User: The target is a RidA family protein from Streptomyces.

Target sequence: MERDAVNPVSWSVGMGFNQGEIVSGHSRTLYISGQTAMSKDGRPEHDGDMAAQLALSVDNVEAVLAEADMSLANLVRLNVYTTDVDLLFQHYGVLSGRLGAAGVAPTTTMLGVNRLAVPGQMVELEGTAVA

Starting antibody Fv (chains H: and L:, each numbered sequentially; target residues carry no prefix): VH: EVQLVESGGGLVQPGGSLRLSCAASGFTLSYYAMTWVRQAPGKGLEWVSVIAVKGQTYYADSVKGRFTISRHNSKNTLFLQMNSLRAEDTAVYYCARQHSISSLGVWGQGTTVTVSS VL: DIQMTQSPSSLSASVGDRVTITCRASQSKKKSANWYQQKPGKAPKLLIFATFRLATGAPSRFSGSGSGTDFTLTISSLQPEDFATYYCQQGDRNFRLTFGQGTKLEIK

Backbone model:
Amino acid sequence: MERDAVNPVSWSVGMGFNQGEIVSGHSRTLYISGQTAMSKDGRPEHDGDMAAQLALSVDNVEAVLAEADMSLANLVRLNVYTTDVDLLFQHYGVLSGRLGAAGVAPTTTMLGVNRLAVPGQMVELEGTAVA
Amino acid sequence: EVQLVESGGGLVQPGGSLRLSCAASGFTLSYYAMTWVRQAPGKGLEWVSVIAVKGQTYYADSVKGRFTISRHNSKNTLFLQMNSLRAEDTAVYYCARQHSISSLGVWGQGTTVTVSS
Amino acid sequence: DIQMTQSPSSLSASVGDRVTITCRASQSKKKSANWYQQKPGKAPKLLIFATFRLATGAPSRFSGSGSGTDFTLTISSLQPEDFATYYCQQGDRNFRLTFGQGTKLEIK
Repeated sequence: MERDAVNPVSWSVGMGFNQGEIVSGHSRTLYISGQTAMSKDGRPEHDGDMAAQLALSVDNVEAVLAEADMSLANLVRLNVYTTDVDLLFQHYGVLSGRLGAAGVAPTTTMLGVNRLAVPGQMVELEGTAVA
Repeated sequence: EVQLVESGGGLVQPGGSLRLSCAASGFTLSYYAMTWVRQAPGKGLEWVSVIAVKGQTYYADSVKGRFTISRHNSKNTLFLQMNSLRAEDTAVYYCARQHSISSLGVWGQGTTVTVSS
Repeated sequence: DIQMTQSPSSLSASVGDRVTITCRASQSKKKSANWYQQKPGKAPKLLIFATFRLATGAPSRFSGSGSGTDFTLTISSLQPEDFATYYCQQGDRNFRLTFGQGTKLEIK
């Protein structure tokens, strides 16, 4: 499997994402449902705490990846949905720190939304991984 | 209020040791990559070390093998253990919190280390 | 391995002037640049990240641009409080950060 970053501009590298990515010769594709700050028993956690919600959301993405014998390094695509883009950017280091530690820069879209499906949740992560 | 407060600086002889502390308040330190940056008198900024969210550590070549970055999550405190100090280690040492993949968005006010005979 | 060279090393300008500071990286690795302001006796402050994004709390008169090896910080209308030293900076995937040598901006 080969992954080739496609960056006609370079500013996105400082945000931890590639403008595009070509994936060649992979055998498996994992589609990851939106992950929020949910406990293992399905309770929403960390109401009002964007940093903790973001950290747990990444943990939940990792849990899905691990079940497929993958890691954050296998991410090629990430969608970020938030109820407060400015607040998310104040805590962006939580996400960028986790992706940076994994050495991965998935193609990324970040959007503000009116609300998420679970009351009190402020951020949701949706991903695609390859191996 | 997000704050970083460094302490532990002082005067030390060449070959000596110091341990710098960086107390974090208003945020959970273990959610972020944390960095030490130093500035020699009259000079520019120089990166020293980083500890990543999952605990991996990286060092500038000039300090590798002599300095150890660590954190104590229950104390919400970052540390820099500095051994075998040299005159060129004389600087103000800042701790900083990662803002993006490579940028530093929150800085402490610094602590001064002077290495001289 | 990457060196960042700022130009000019020092600069005098008047209130209201448009000021431009440039930064050149020694290698084109398709990276972005960050910019910091440091006032005498104070810690650095992030102004610009990801080449052009204004940091929270930074005045809108600051802007960034560039690509490849060449990056620019612009102050559209210089204010008295902008007297400071400015640093550009890049990082890599191994968390290594590199700062430019600094540009000292003095107000006439």

All structures and binding effects here are computed, not measured.

Judge the variant with H:glutamine 98 to arginine and H:isoleucine 101 to asparagine, both in CDR-H3. H:Gln98 grazes Gly93, and H:Ile101 rests against Gly16, Ser96 and Gly100. Does binding drop?

Reply: Yes, predicted binding drops sharply, with no reliable pose. Losing a nonpolar contact or adding a bulky charge could be responsible.

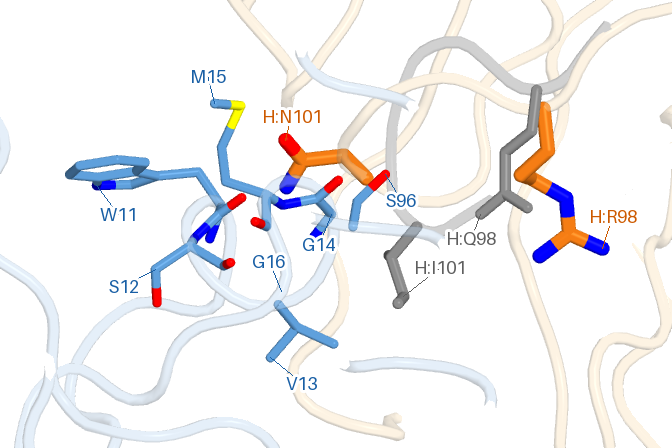
H:isoleucine 101 to asparagine and H:glutamine 98 to arginine, overlaid on the parent's pose near Gly16 and Ser96, with old side chains gray, new ones orange and the target blue. Dashes in these pictures mark polar contacts in a single prediction; only those that persist from model to model count as bonds in the text.

User: H:Ser100 hydrogen-bonds to the Gly14 backbone, and L:Thr51 brushes Trp11. If the parent acquires H:serine 100 to threonine and L:threonine 51 to aspartate, which way does binding move?

Reply: Upward, most likely, making this the new parent. H:Thr100 keeps the bond and reaches Tyr92, probably through its added methyl. L:Asp51 hydrogen-bonds to Ser10 and lies against Trp11. Either mutation could supply the gain.

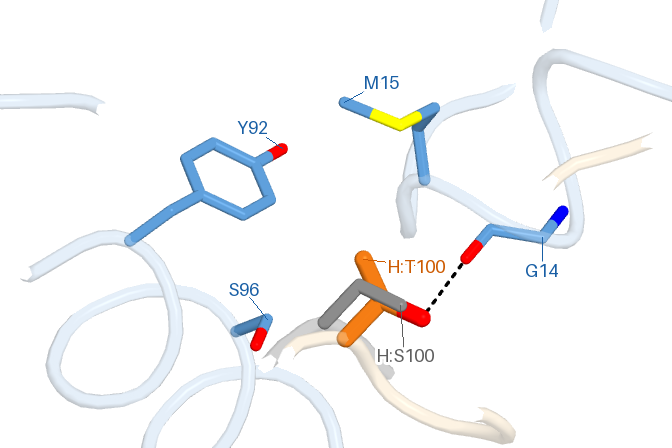
H:serine 100 to threonine, with Gly14, Met15 and Tyr92.

User: H:Thr100 touches Gly14 and Tyr92, while L:Phe52 leans on Trp11. Do H:threonine 100 to asparagine and L:phenylalanine 52 to glutamine do anything to binding?

Reply: Yes, they greatly weaken it in the prediction, leaving no trustworthy pose. Polar amides may be poor substitutes beside the target's aromatic rings.

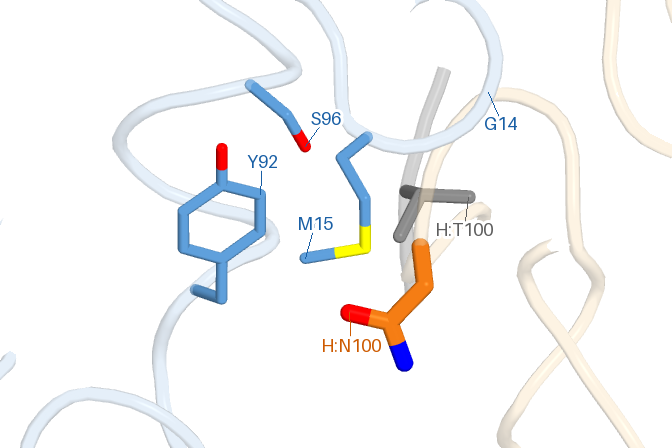
H:threonine 100 to asparagine, overlaid on the parent's pose near Gly14 and Tyr92.

User: Judge H:tyrosine 31 to valine, L:serine 32 to glutamine and L:alanine 50 to aspartate. H:Tyr31 covers Ala51, Ala52, Ala55 and Val94. L:Ser32 touches Trp11 and bonds to the Gly14 backbone, and L:Ala50 meets Trp11 and Met15. Does binding drop?

Reply: Yes, steeply by prediction, and the pose is uncertain. Valine may be too small for that patch, glutamine too long, or aspartate's charge unwelcome among nonpolar neighbors.

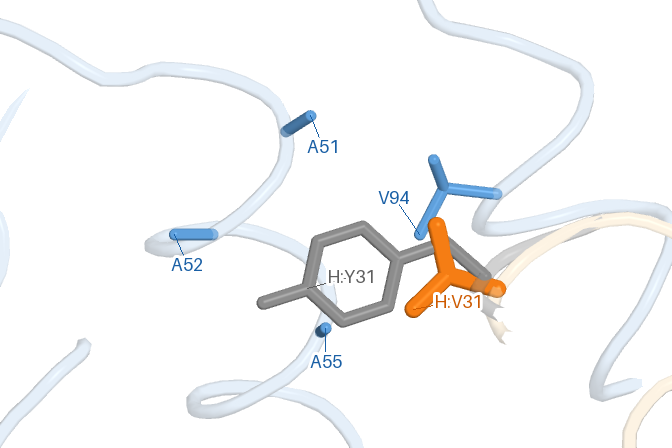
H:tyrosine 31 to valine, overlaid on the parent's pose near Ala51, Ala52, Ala55 and Val94.

User: H:Val53 sits against Gly97 and Arg98, and L:Phe52 against Trp11. Suppose the parent gains H:valine 53 to isoleucine and L:phenylalanine 52 to tryptophan. Where does binding go?

Reply: Far downward, most likely, with no dependable placement. Both mutations stay hydrophobic but add bulk, so at least one site may need a close fit.

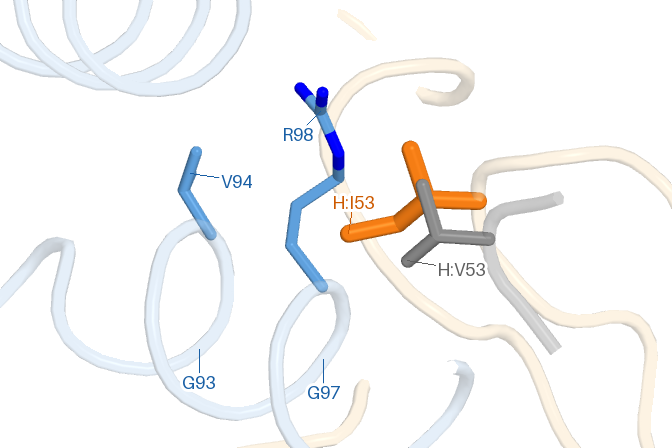
H:valine 53 to isoleucine, with Gly97 and Arg98.

User: H:Tyr32 hydrogen-bonds to His91 and lies over Gly93 and Val94; L:Ala50 touches Trp11 and Met15. Do H:tyrosine 32 to asparagine and L:alanine 50 to valine affect binding?

Reply: Yes, predicted binding is much weaker, and no convincing complex emerges. Asparagine probably cannot match tyrosine's reach, and valine may crowd a space suited to alanine.

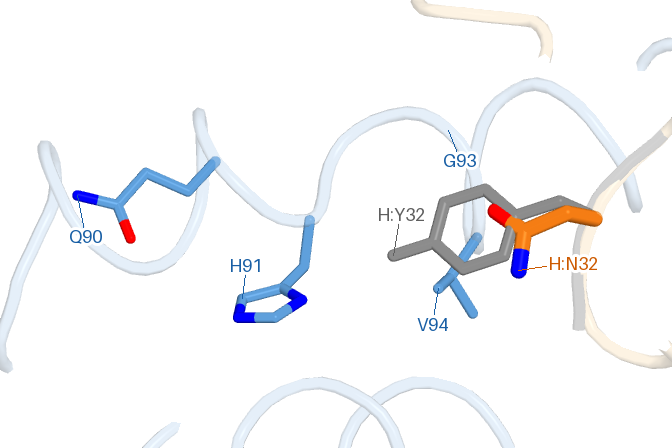
H:tyrosine 32 to asparagine, overlaid on the parent's pose near His91, Gly93 and Val94.

User: Judge L:phenylalanine 49 to isoleucine with L:aspartate 51 to tyrosine. The framework residue L:Phe49 contacts Met15, and L:Asp51 contacts Ser10 and Trp11. Does binding fall?

Reply: Yes, it is predicted to fall heavily, without a settled pose. Methionine often favors aromatic partners, so the lost ring may matter, or tyrosine may be too large beside Trp11.

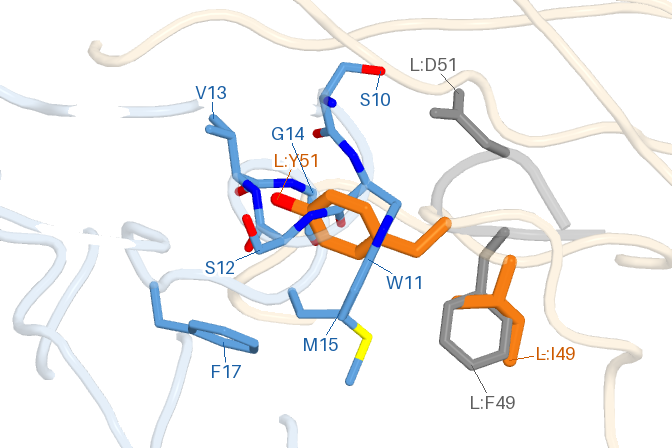
L:aspartate 51 to tyrosine and L:phenylalanine 49 to isoleucine, overlaid on the parent's pose near Ser10, Trp11 and Met15.

User: H:Gln56 skims Ala101, and L:Ser32 meets Trp11 and the Gly14 backbone. With H:glutamine 56 to isoleucine and L:serine 32 to threonine, which way does binding move?

Reply: Sharply downward, most likely, and the pose is unreliable. Even an extra methyl may crowd L:32, though the isoleucine could equally be responsible.

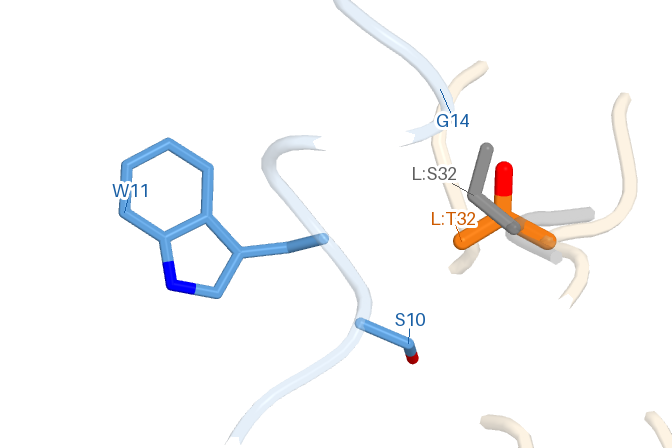
L:serine 32 to threonine, with Ser10, Trp11 and Gly14.

User: H:His99 makes a backbone-to-backbone hydrogen bond with Gly93, and L:Lys31 only grazes Ser10. Do H:histidine 99 to phenylalanine and L:lysine 31 to methionine change binding?

Reply: Yes, they greatly strengthen predicted binding, and this becomes the parent. H:Phe99 keeps the Gly93 bond, adds a backbone bond to Ser96 and nestles against Tyr92. L:Met31 meets Val13, while L:Arg53 loses touch with Met15. Better hydrophobic contact at either site plausibly explains the gain.

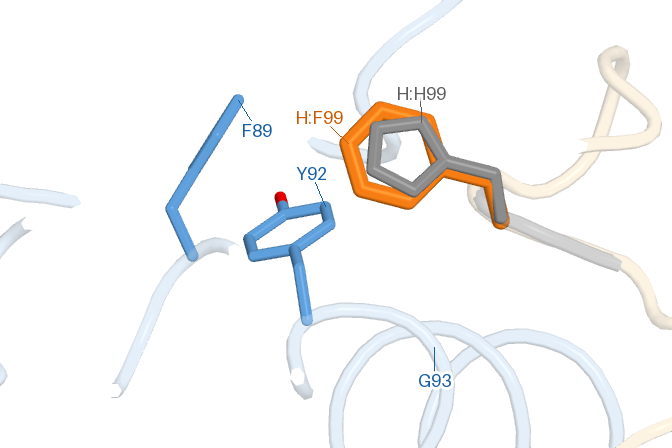
H:histidine 99 to phenylalanine, with Phe89, Tyr92 and Gly93.

User: Judge H:tyrosine 32 to phenylalanine with H:lysine 54 to glutamine. H:Tyr32 bonds to His91, and H:Lys54 forms a salt bridge with Glu62, near the like-charged Arg98. Does binding drop?

Reply: Yes, the predicted drop is large. H:Phe32 touches His91, Gly93 and Val94 but lacks the hydrogen bond. H:Gln54 contacts Ala101, and the salt bridge is gone. At least one of these polar links probably matters.

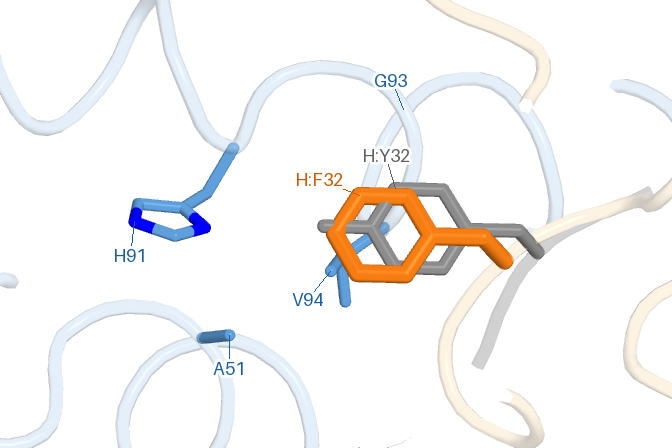
H:tyrosine 32 to phenylalanine, with His91, Gly93 and Val94.

User: H:Thr100 now touches Met15 besides Gly14 and Tyr92, and L:Lys30 brushes Asn7, Ser10 and Val13. If the parent takes H:threonine 100 to alanine and L:lysine 30 to isoleucine, where does binding head?

Reply: Downward, most likely. H:Ala100 retains only Met15, and L:Ile30 just skims Val13. H:Ile101 gains a backbone bond to Gly14, which apparently cannot offset the losses, perhaps chiefly threonine's hydroxyl and methyl.

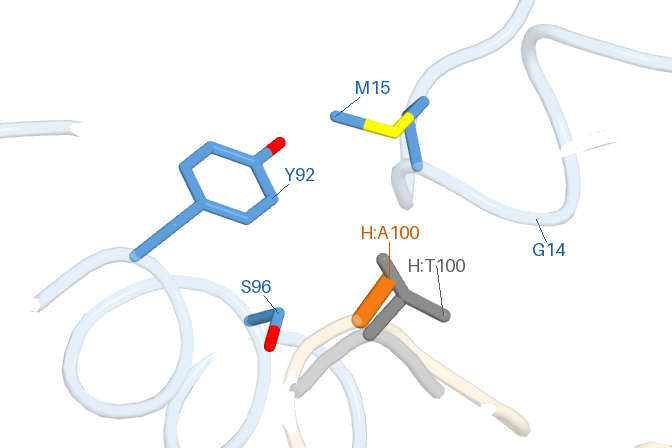
H:threonine 100 to alanine, with Gly14, Met15 and Tyr92.

User: H:Gln98 grazes Gly93, H:Phe99 engages Tyr92, Gly93 and Ser96, and L:Ser32 now lightly touches Ser10, Trp11 and Gly14. Do H:glutamine 98 to leucine, H:phenylalanine 99 to methionine and L:serine 32 to methionine alter binding?

Reply: Yes, they severely weaken it in the model, leaving no credible pose. Possible causes include losing the ring beside Tyr92, disturbing the loop at H:98 or overfilling L:32.

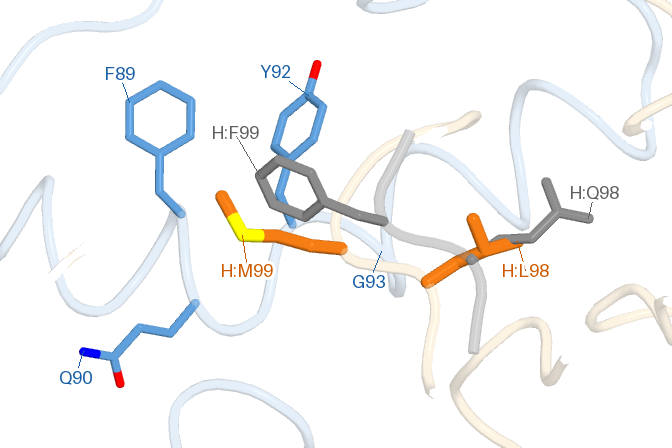
H:phenylalanine 99 to methionine and H:glutamine 98 to leucine, with Phe89, Tyr92 and Gly93.

User: Judge H:isoleucine 101 to valine, L:lysine 29 to valine and L:arginine 93 to lysine. H:Ile101 rests on Gly16, L:Lys29 has no lasting contact, and L:Arg93 brushes Val13, Asn18 and Ala105. Does binding drop?

Reply: No, predicted binding climbs, giving a new parent. H:Val101 fits against Gly14, Gly16 and Ser96, while neither L:Val29 nor L:Lys93 makes steady contact. H:Ser102 gains a bond to the Gly14 backbone, L:Met31 reaches Gly14 and L:Phe95 reaches Gly97, though L:Asp51 loses its Ser10 bond. A smaller, still nonpolar H:101 may let the loop settle closer, but its share is not isolated.

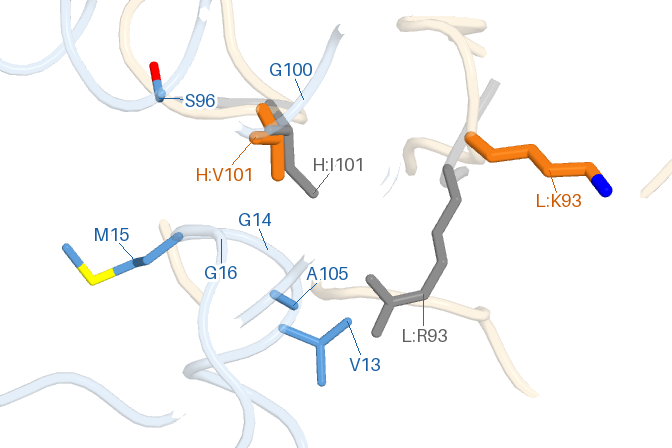
H:isoleucine 101 to valine and L:arginine 93 to lysine, with Val13, Gly14, Gly16 and Ser96.

User: H:Lys54 pairs with Glu62, H:Ser102 bonds to Gly14, and L:Phe95 covers Gly97, Gly100 and Ala101. Given H:lysine 54 to arginine, H:serine 102 to phenylalanine and L:phenylalanine 95 to tyrosine, which way does binding move?

Reply: Downward, most likely. H:Arg54 keeps the salt bridge, still near Arg98. L:Tyr95 bonds to the Gly97 and Ala101 backbones, and L:Asp51 to Ser10 and the Trp11 backbone. However, H:Phe102 makes no steady contact and L:Met31 leaves Gly14. The looser hold on Gly14 may outweigh the new bonds.

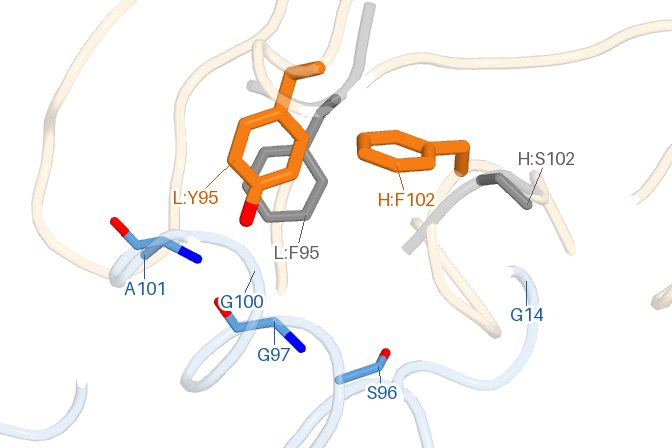
L:phenylalanine 95 to tyrosine and H:serine 102 to phenylalanine, with Gly14, Gly97 and Ala101.

User: H:Ala33 has no steady contact, H:Ala52 skims Ala101, and H:Ser102 bonds to Gly14. Do H:alanine 33 to asparagine, H:alanine 52 to leucine and H:serine 102 to threonine do anything to binding?

Reply: Not really, the prediction is about neutral, so the parent stays. H:Leu52 presses against Ala101, H:Asn33 brushes Gly97 and H:Thr102 merely grazes Gly14. H:Val53 loses Gly97, and H:Thr100 loses its Gly14 bond and Tyr92 contact. Gains and losses may cancel.

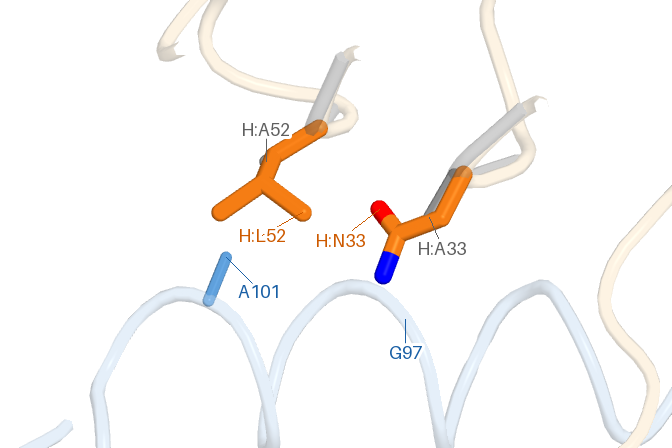
H:alanine 52 to leucine and H:alanine 33 to asparagine, with Gly97 and Ala101.

User: Which design is best overall, and what does this target want?

Reply: The best carries H:Phe99, H:Thr100, H:Val101, L:Val29, L:Met31, L:Asp51 and L:Lys93. It has a confidently modelled interface and is predicted to bind far better than the start.

Final sequence: VH: EVQLVESGGGLVQPGGSLRLSCAASGFTLSYYAMTWVRQAPGKGLEWVSVIAVKGQTYYADSVKGRFTISRHNSKNTLFLQMNSLRAEDTAVYYCARQFTVSSLGVWGQGTTVTVSS VL: DIQMTQSPSSLSASVGDRVTITCRASQSVKMSANWYQQKPGKAPKLLIFADFRLATGAPSRFSGSGSGTDFTLTISSLQPEDFATYYCQQGDKNFRLTFGQGTKLEIK

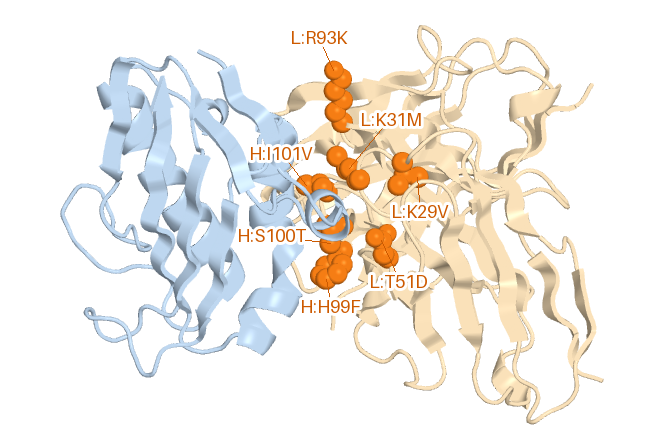
The final complex, with the target pale blue, the binder pale orange and side chains that differ from the start as orange spheres.

Mutations always came in groups, so individual preferences are inferences. In CDR-H3, the predictions favor phenylalanine at H:99 against Phe89 and Tyr92, compact nonpolar valine at H:101, and threonine at H:100 and serine at H:102 bonding to the Gly14 backbone.

On the target's helices, they favor H:Tyr31 over the alanine patch, H:Tyr32 bonded to His91, H:Val53 and L:Phe95 against Gly97, and a positive H:Lys54 facing Glu62. Around Trp11 to Met15, they favor phenylalanines at L:49 and L:52, methionine at L:31, aspartate at L:51 and small residues at L:32 and L:50.

They argue against enlarging L:32 or L:50, replacing H:Gln98 with arginine or leucine, trading interface rings or nonpolar side chains for amides, and giving up the polar links to His91, Glu62 and Gly14.